This site on a PqqD family protein poses a mixed chemical problem. An exposed strand offers backbone groups that need hydrogen-bond partners, aromatic and aliphatic side chains flank it, and the adjoining helix carries both positive and negative charge. A binder has to cover the greasy parts without stranding the polar ones. All structures and binding outcomes here are computed predictions, with nothing measured experimentally.

The target sequence: MDLDRIYRLKQEVVMHAFGDQVYVIPVRNNLADMTHILGLNMTAARIWKELSIGNTPDQVIRDLAADYEAPSVEIRHEMVRFLNEIKDFFEDDTQSGGIHN

The starting nanobody (VHH): EVQLVESGGGLVQAGGFLRLSCELRGSVTSSNIVAWFRQAPGKEREFVAGMIGSPLYAEFVKGRFTISRDNAKSTVYLQMSSLKPEDTAIYFCARDNPTYYRGVTVYDLYWGRGTQVTVSS

Numbering runs sequentially along each chain, without an antibody scheme. At the start, CDR3 lies along the exposed strand, with the backbones of binder G103, T105 and Y107 hydrogen-bonded to those of target N41, G39 and I37. In CDR2, I52 rests against target H16, Y23 and I25, and the framework reaches the target stretch from V27 to L31.

## Round 1: G53->Y/Y107->W

If G53->Y/Y107->W is applied, predicted binding goes down sharply. Beforehand, G53 in CDR2 just grazes target F18, while Y107 in CDR3 lies against target Y23, I37 and L38. The variant cannot be placed reliably, so its contacts are unknown. Both swaps add bulk, which makes crowding plausible, but either could be responsible. The starting design stays.

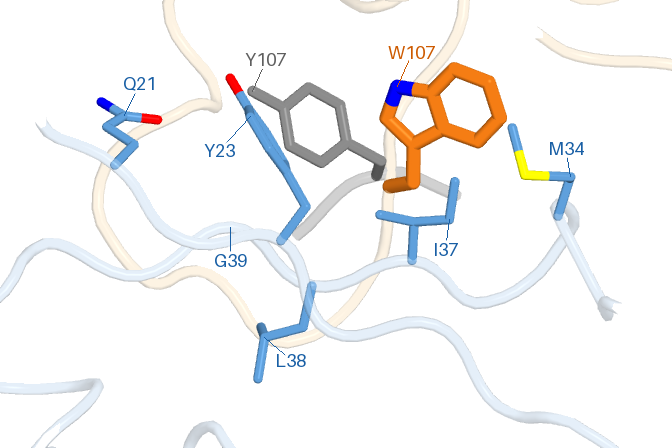
Y107->W near target Y23, I37 and L38, with the old side chain gray, the new one orange and target residues blue. Throughout, dashed lines are the polar contacts of just the one model drawn; some don't hold up in repeat predictions, and the text doesn't count them.

## Round 2: I52->T/L109->N

Against the best design so far, I52->T/L109->N likely loses heavily on predicted binding. I52 covers target H16, Y23 and I25, whereas L109 in CDR3 only brushes target T35 and I37. No dependable arrangement emerges with the smaller, polar replacements, and both are dropped. Lost hydrophobic contact is a reasonable guess, though the pair does not reveal where it matters.

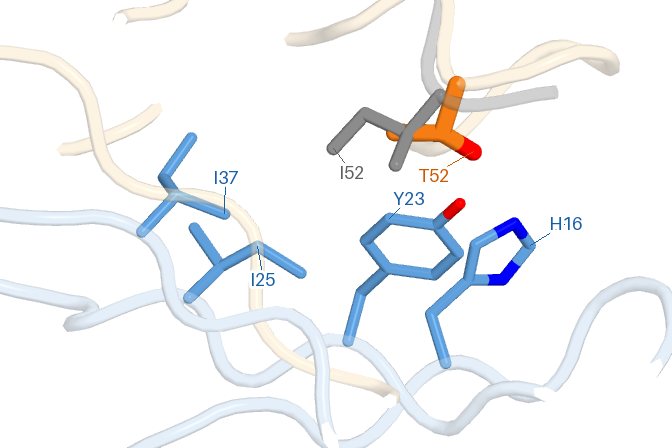
I52->T, laid onto the earlier design's pose, beside target H16, Y23 and I25.

## Round 3: S31->V/V106->R

The modeled complex suggests that S31->V/V106->R tightens binding, and it becomes the best design so far. V106 in CDR3 touches target H36 and L38. Arginine keeps the L38 contact and reaches target E85, forming a salt bridge with its side chain and a hydrogen bond with its backbone. A hydrocarbon stem with a charged tip seems well suited to this spot.

Binder T105 and Y107 also gain hydrogen bonds to target Q21, while CDR2 loses some contact with target V14 and H16. Position 31 in CDR1 makes no lasting contact either way, so arginine is the likelier contributor, although it is not tested alone.

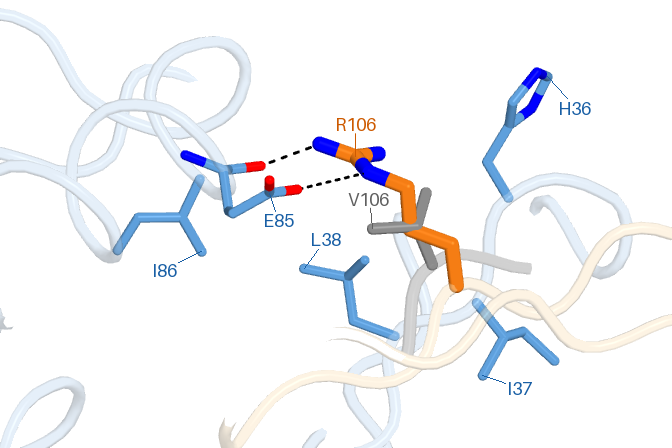
V106->R with target H36, L38, E85 and I86.

## Round 4: D108->V

For the bound nanobody, D108->V is predicted to reduce affinity, and it is not kept. D108 in CDR3 skims target T35, and valine only skims T35 and H36. Binder L109 picks up target M34, but Y107 comes away from target L38 and G39. The swap may disturb how its neighbor sits while burying little surface itself.

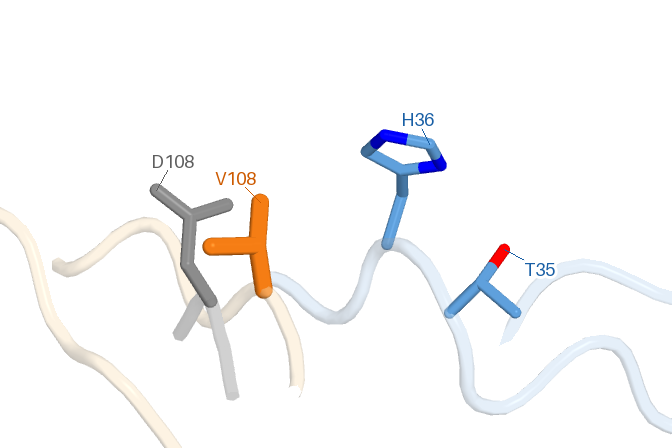
D108->V beside target T35 and H36.

## Round 5: N32->L

With N32->L applied, binding is expected to go down, so N32 stays. This CDR1 asparagine hardly reaches target Q21 and Y23, whereas leucine settles against Y23, and CDR2 regains contacts with target H16. However, binder I33 loses target Y23, F37 loses target T35, and T105 loses its hydrogen bond to target Q21. The new contacts apparently displace more useful ones.

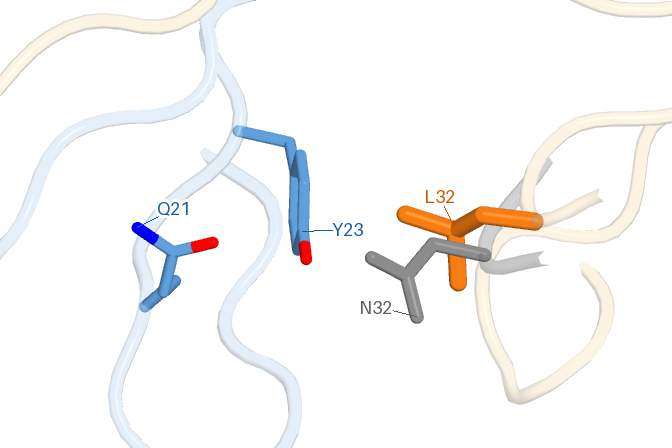
N32->L beside target Q21 and Y23.

## Round 6: I52->H/Y101->A

Compared with the best design so far, I52->H/Y101->A is predicted to lose by a wide margin and is discarded. I52 sits against target H16 and Y23, and Y101 in CDR3 leans on target E85. The variant has no trustworthy binding geometry. Histidine may fit the aliphatic position poorly, and alanine removes a contacting ring, but their effects cannot be separated.

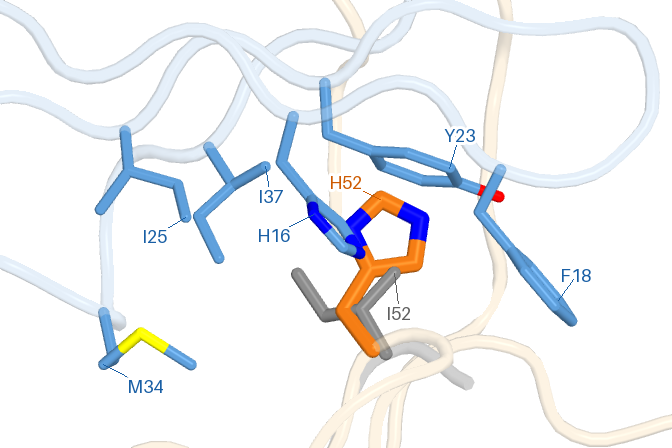
I52->H, superimposed on the earlier design's pose, among target H16, F18, Y23 and I25.

## Round 7: Y101->R

The model suggests that Y101->R leaves binding about unchanged, so tyrosine stays. Arginine preserves the contact with target E85 and adds a salt bridge to it. Binder R106 already pairs with that carboxylate, so another positive charge may barely repay the cost of shedding water and immobilizing a flexible side chain.

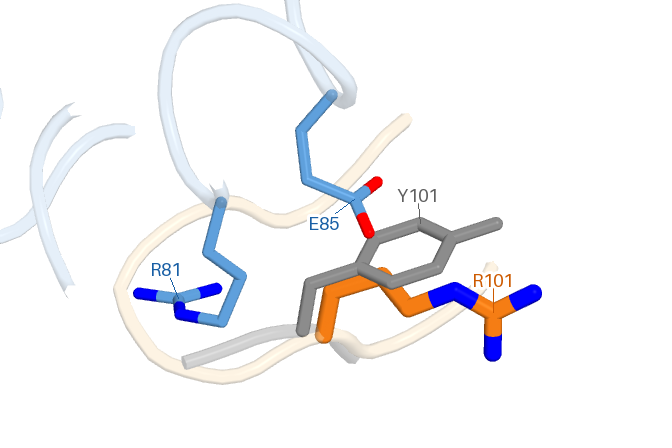
Y101->R next to target R81 and E85.

## Round 8: S54->D/Y107->N

In the complex, S54->D/Y107->N is computed to be strongly affinity-reducing and is rejected. Position 54 in CDR2 only grazes target H16 with either residue. Asparagine at 107 keeps its backbone pairing and contact with target I37, even adding a hydrogen bond there, but lacks tyrosine's hydrogen bond to target Q21 and its contacts with Y23, L38 and G39. That points to the missing ring, although the added negative charge could also contribute.

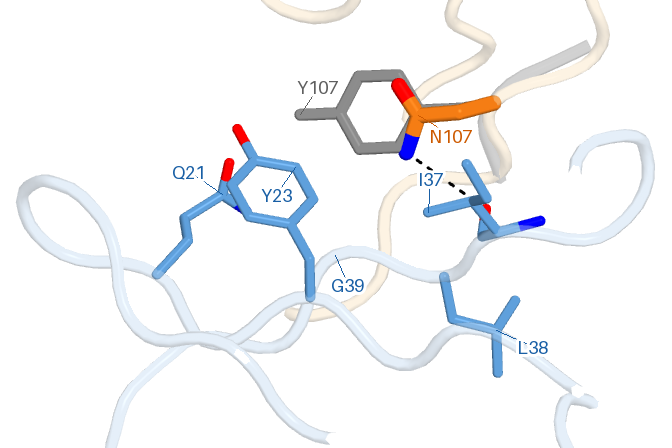
Y107->N with target Q21, Y23, I37, L38 and G39.

## Round 9: I33->Y

If I33->Y is made, predicted binding stays roughly flat, and isoleucine is retained. I33 in CDR1 contacts target Y23 and I37. Tyrosine keeps I37 but exchanges Y23 for target M34, whose backbone it hydrogen-bonds. Meanwhile, binder T105 loses its bond to target Q21, and Y107 leaves target G39. The gains and losses seem to cancel.

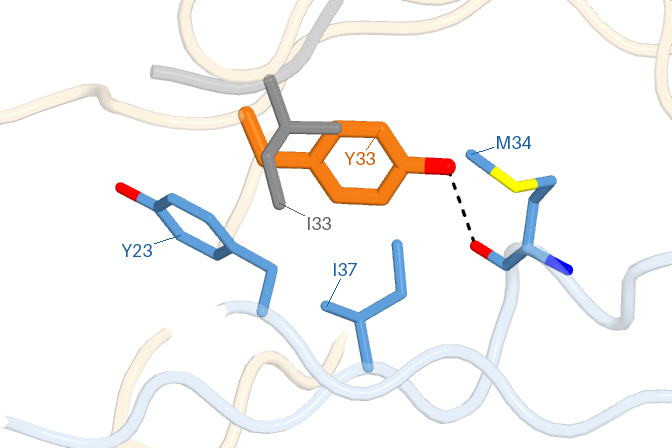
I33->Y near target Y23, M34 and I37.

## Round 10: G50->N/Y101->W

Against the best design so far, G50->N/Y101->W likely loses badly on computed binding, and neither swap is kept. G50 in CDR2 lies just within reach of target M34, and Y101 rests on target E85. The variant gives no reliable complex to inspect. A side chain at 50 might crowd its surroundings, or tryptophan might be too bulky at 101.

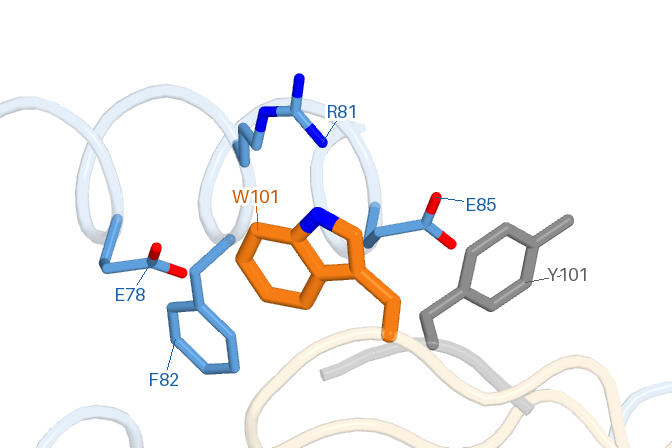
Y101->W beside target E78, R81, F82 and E85.

## Round 11: I52->L/S54->I

The modeled complex suggests that I52->L/S54->I makes little difference to binding, so the pair is not adopted. Leucine keeps the backbone hydrogen bond to target H16 and the contacts with H16 and Y23, and also reaches target I25. Binder I54 meets H16 more fully than serine does, while binder I33 loses target Y23. This patch appears to tolerate aliphatic rearrangement without rewarding it.

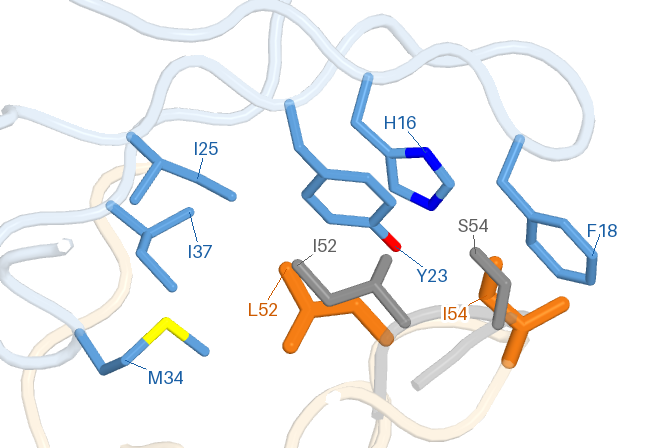
I52->L/S54->I among target H16, F18, Y23 and I25.

## Round 12: R102->S/Y107->L

For this complex, R102->S/Y107->L is predicted to lower affinity greatly and is set aside. R102 in CDR3 forms a salt bridge with target E78 but also sits near the positive target R81. Y107 spans target Q21, Y23 and I37 through G39. With no credible placement for the variant, the cause is uncertain, though leucine supplies neither tyrosine's flat ring nor its hydroxyl.

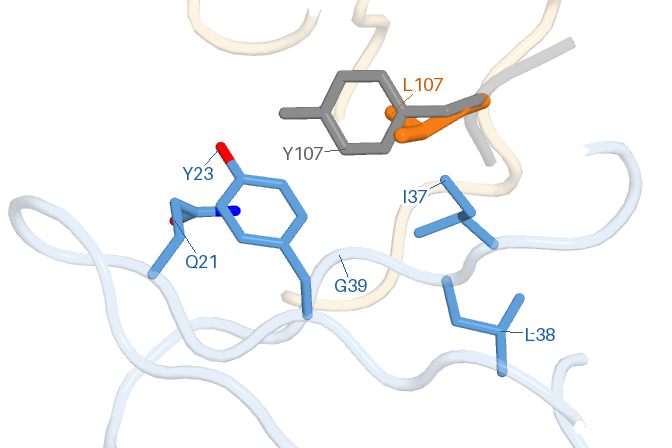
Y107->L with target Q21, Y23, I37, L38 and G39.

## Round 13: N32->T/R106->N

If N32->T/R106->N is applied, binding is expected to fall steeply, so both swaps are dropped. Asparagine at 106 still touches target L38 but no longer reaches target E85. Position 32 loses its faint contacts, and binder T105 loses its hydrogen bond to target Q21. Gains elsewhere, including a salt bridge from framework E44 to target R28, do not compensate. Losing the link to E85 is the most plausible cause.

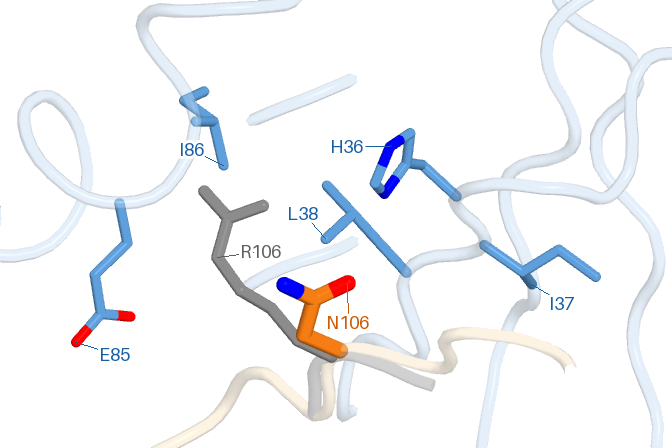
R106->N near target H36, L38, E85 and I86.

## Round 14: T29->F/R102->G

Against the best design so far, T29->F/R102->G likely wins on predicted binding, and both swaps carry forward. Position 29 in CDR1 has no persistent target contact before or after. Glycine at 102 gives up the salt bridge to target E78 but also removes the positive charge beside target R81, and binder V104 gains contact with target L38 and E85. Relieved repulsion or a more flexible backbone may let the loop settle, though an indirect effect of F29 remains possible.

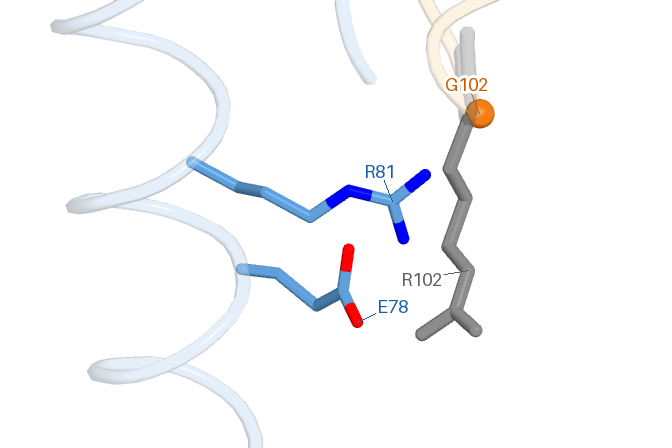
R102->G beside target E78 and R81.

## Round 15: I52->V/Y107->L

Modeling suggests that I52->V/Y107->L loosens binding drastically, and the pair is discarded. Both original residues touch target Y23, with I52 also covering target H16 and Y107 lying along target I37 to G39. The variant cannot be positioned with confidence. Y107->L also appears in round 12, which makes it the stronger suspect, but shortening I52 may hurt too.

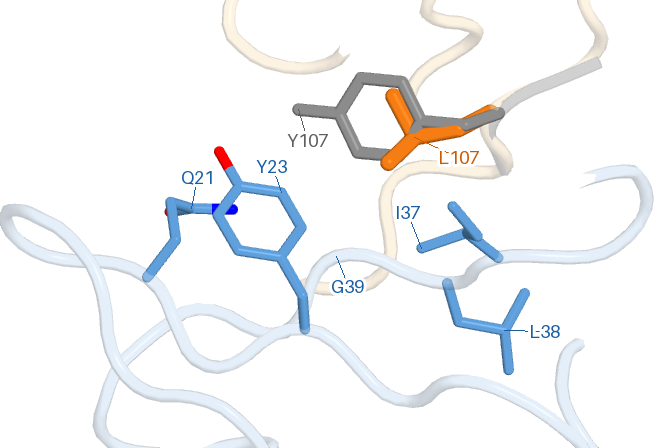
Y107->L among target Q21, Y23, I37, L38 and G39.

## Round 16: L109->Y

For the bound nanobody, L109->Y is predicted to enhance affinity, and it is kept. Leucine rests on target T35, whereas tyrosine hydrogen-bonds to the backbone of target M34. Binder V104 loses target L38 and W111 loses target T35, yet the design still improves. This swap comes alone and so earns the credit, probably because tyrosine can reach a polar backbone group that leucine cannot satisfy.

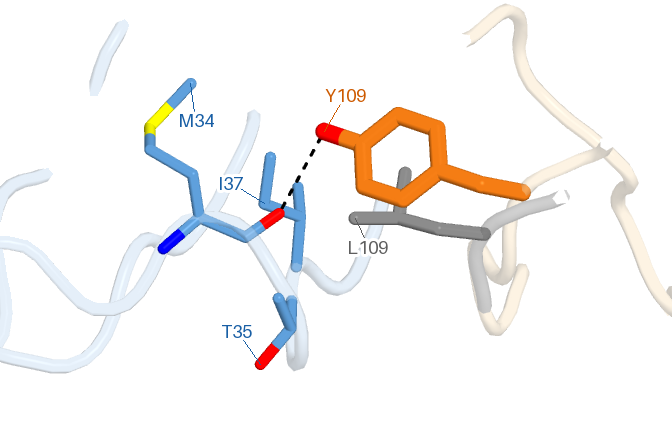
L109->Y beside target M34, T35 and I37.

## Round 17: R106->V/Y109->L

If R106->V/Y109->L is applied, predicted binding goes down, so R106 and Y109 stay. Both swaps restore starting residues. Valine keeps target L38 but loses target E85, and leucine trades the hydrogen bond to target M34 for contact with T35. Binder I52 gains target M34 and W111 regains target T35, while T105 loses side-chain packing on target G39. The result fits a preference for the polar links, without isolating what R106 contributes.

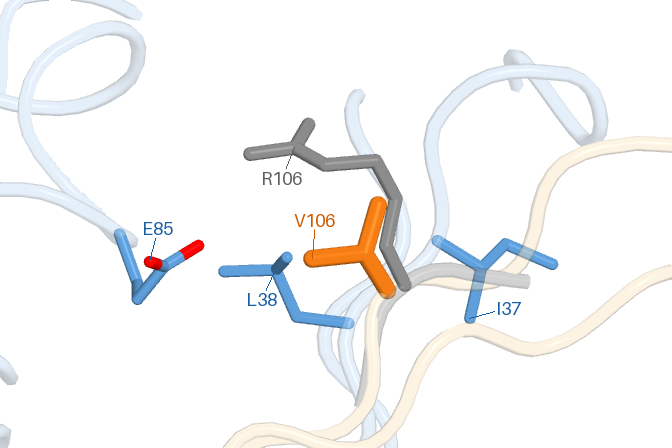
R106->V with target I37, L38 and E85.

## What the target wants

The best design overall comes from round 16. It carries T29->F/S31->V/R102->G/V106->R/L109->Y and is predicted to bind far better than the start, with a confidently modeled interface.

Its sequence: EVQLVESGGGLVQAGGFLRLSCELRGSVFSVNIVAWFRQAPGKEREFVAGMIGSPLYAEFVKGRFTISRDNAKSTVYLQMSSLKPEDTAIYFCARDNPTYYGGVTRYDYYWGRGTQVTVSS

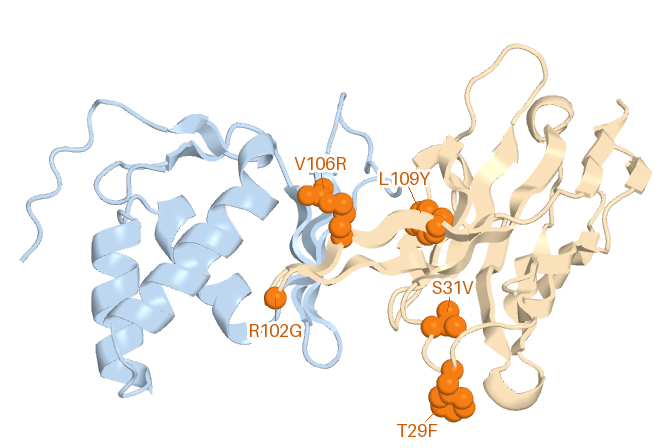
The whole final complex, with the target pale blue, the binder pale orange and side chains that differ from the start as orange spheres.

The predictions favor a CDR3 that pairs its backbone with target I37, G39 and N41, with a compact hydrophobe at binder 104 against target L40 and F82. They favor tyrosine at 107 to cover target Y23 and hydrogen-bond Q21, arginine at 106 to reach across target L38 to E85, and tyrosine at 109 to meet the backbone of target M34. Glycine at 102 accompanies a gain, while the contacts give no explanation of any role for binder F29 or V31.

Binder 52 appears to suit isoleucine or leucine over target H16 and Y23. Position 33 accepts isoleucine or tyrosine, and 101 accepts tyrosine or arginine. Every variant that replaces Y107, or puts threonine, histidine or valine at 52, fares far worse, although each carries a second swap. The predictions favor avoiding those changes, along with shortening R106 or adding hydrophobes at binder 32 and 108, where they seem to unsettle neighboring contacts.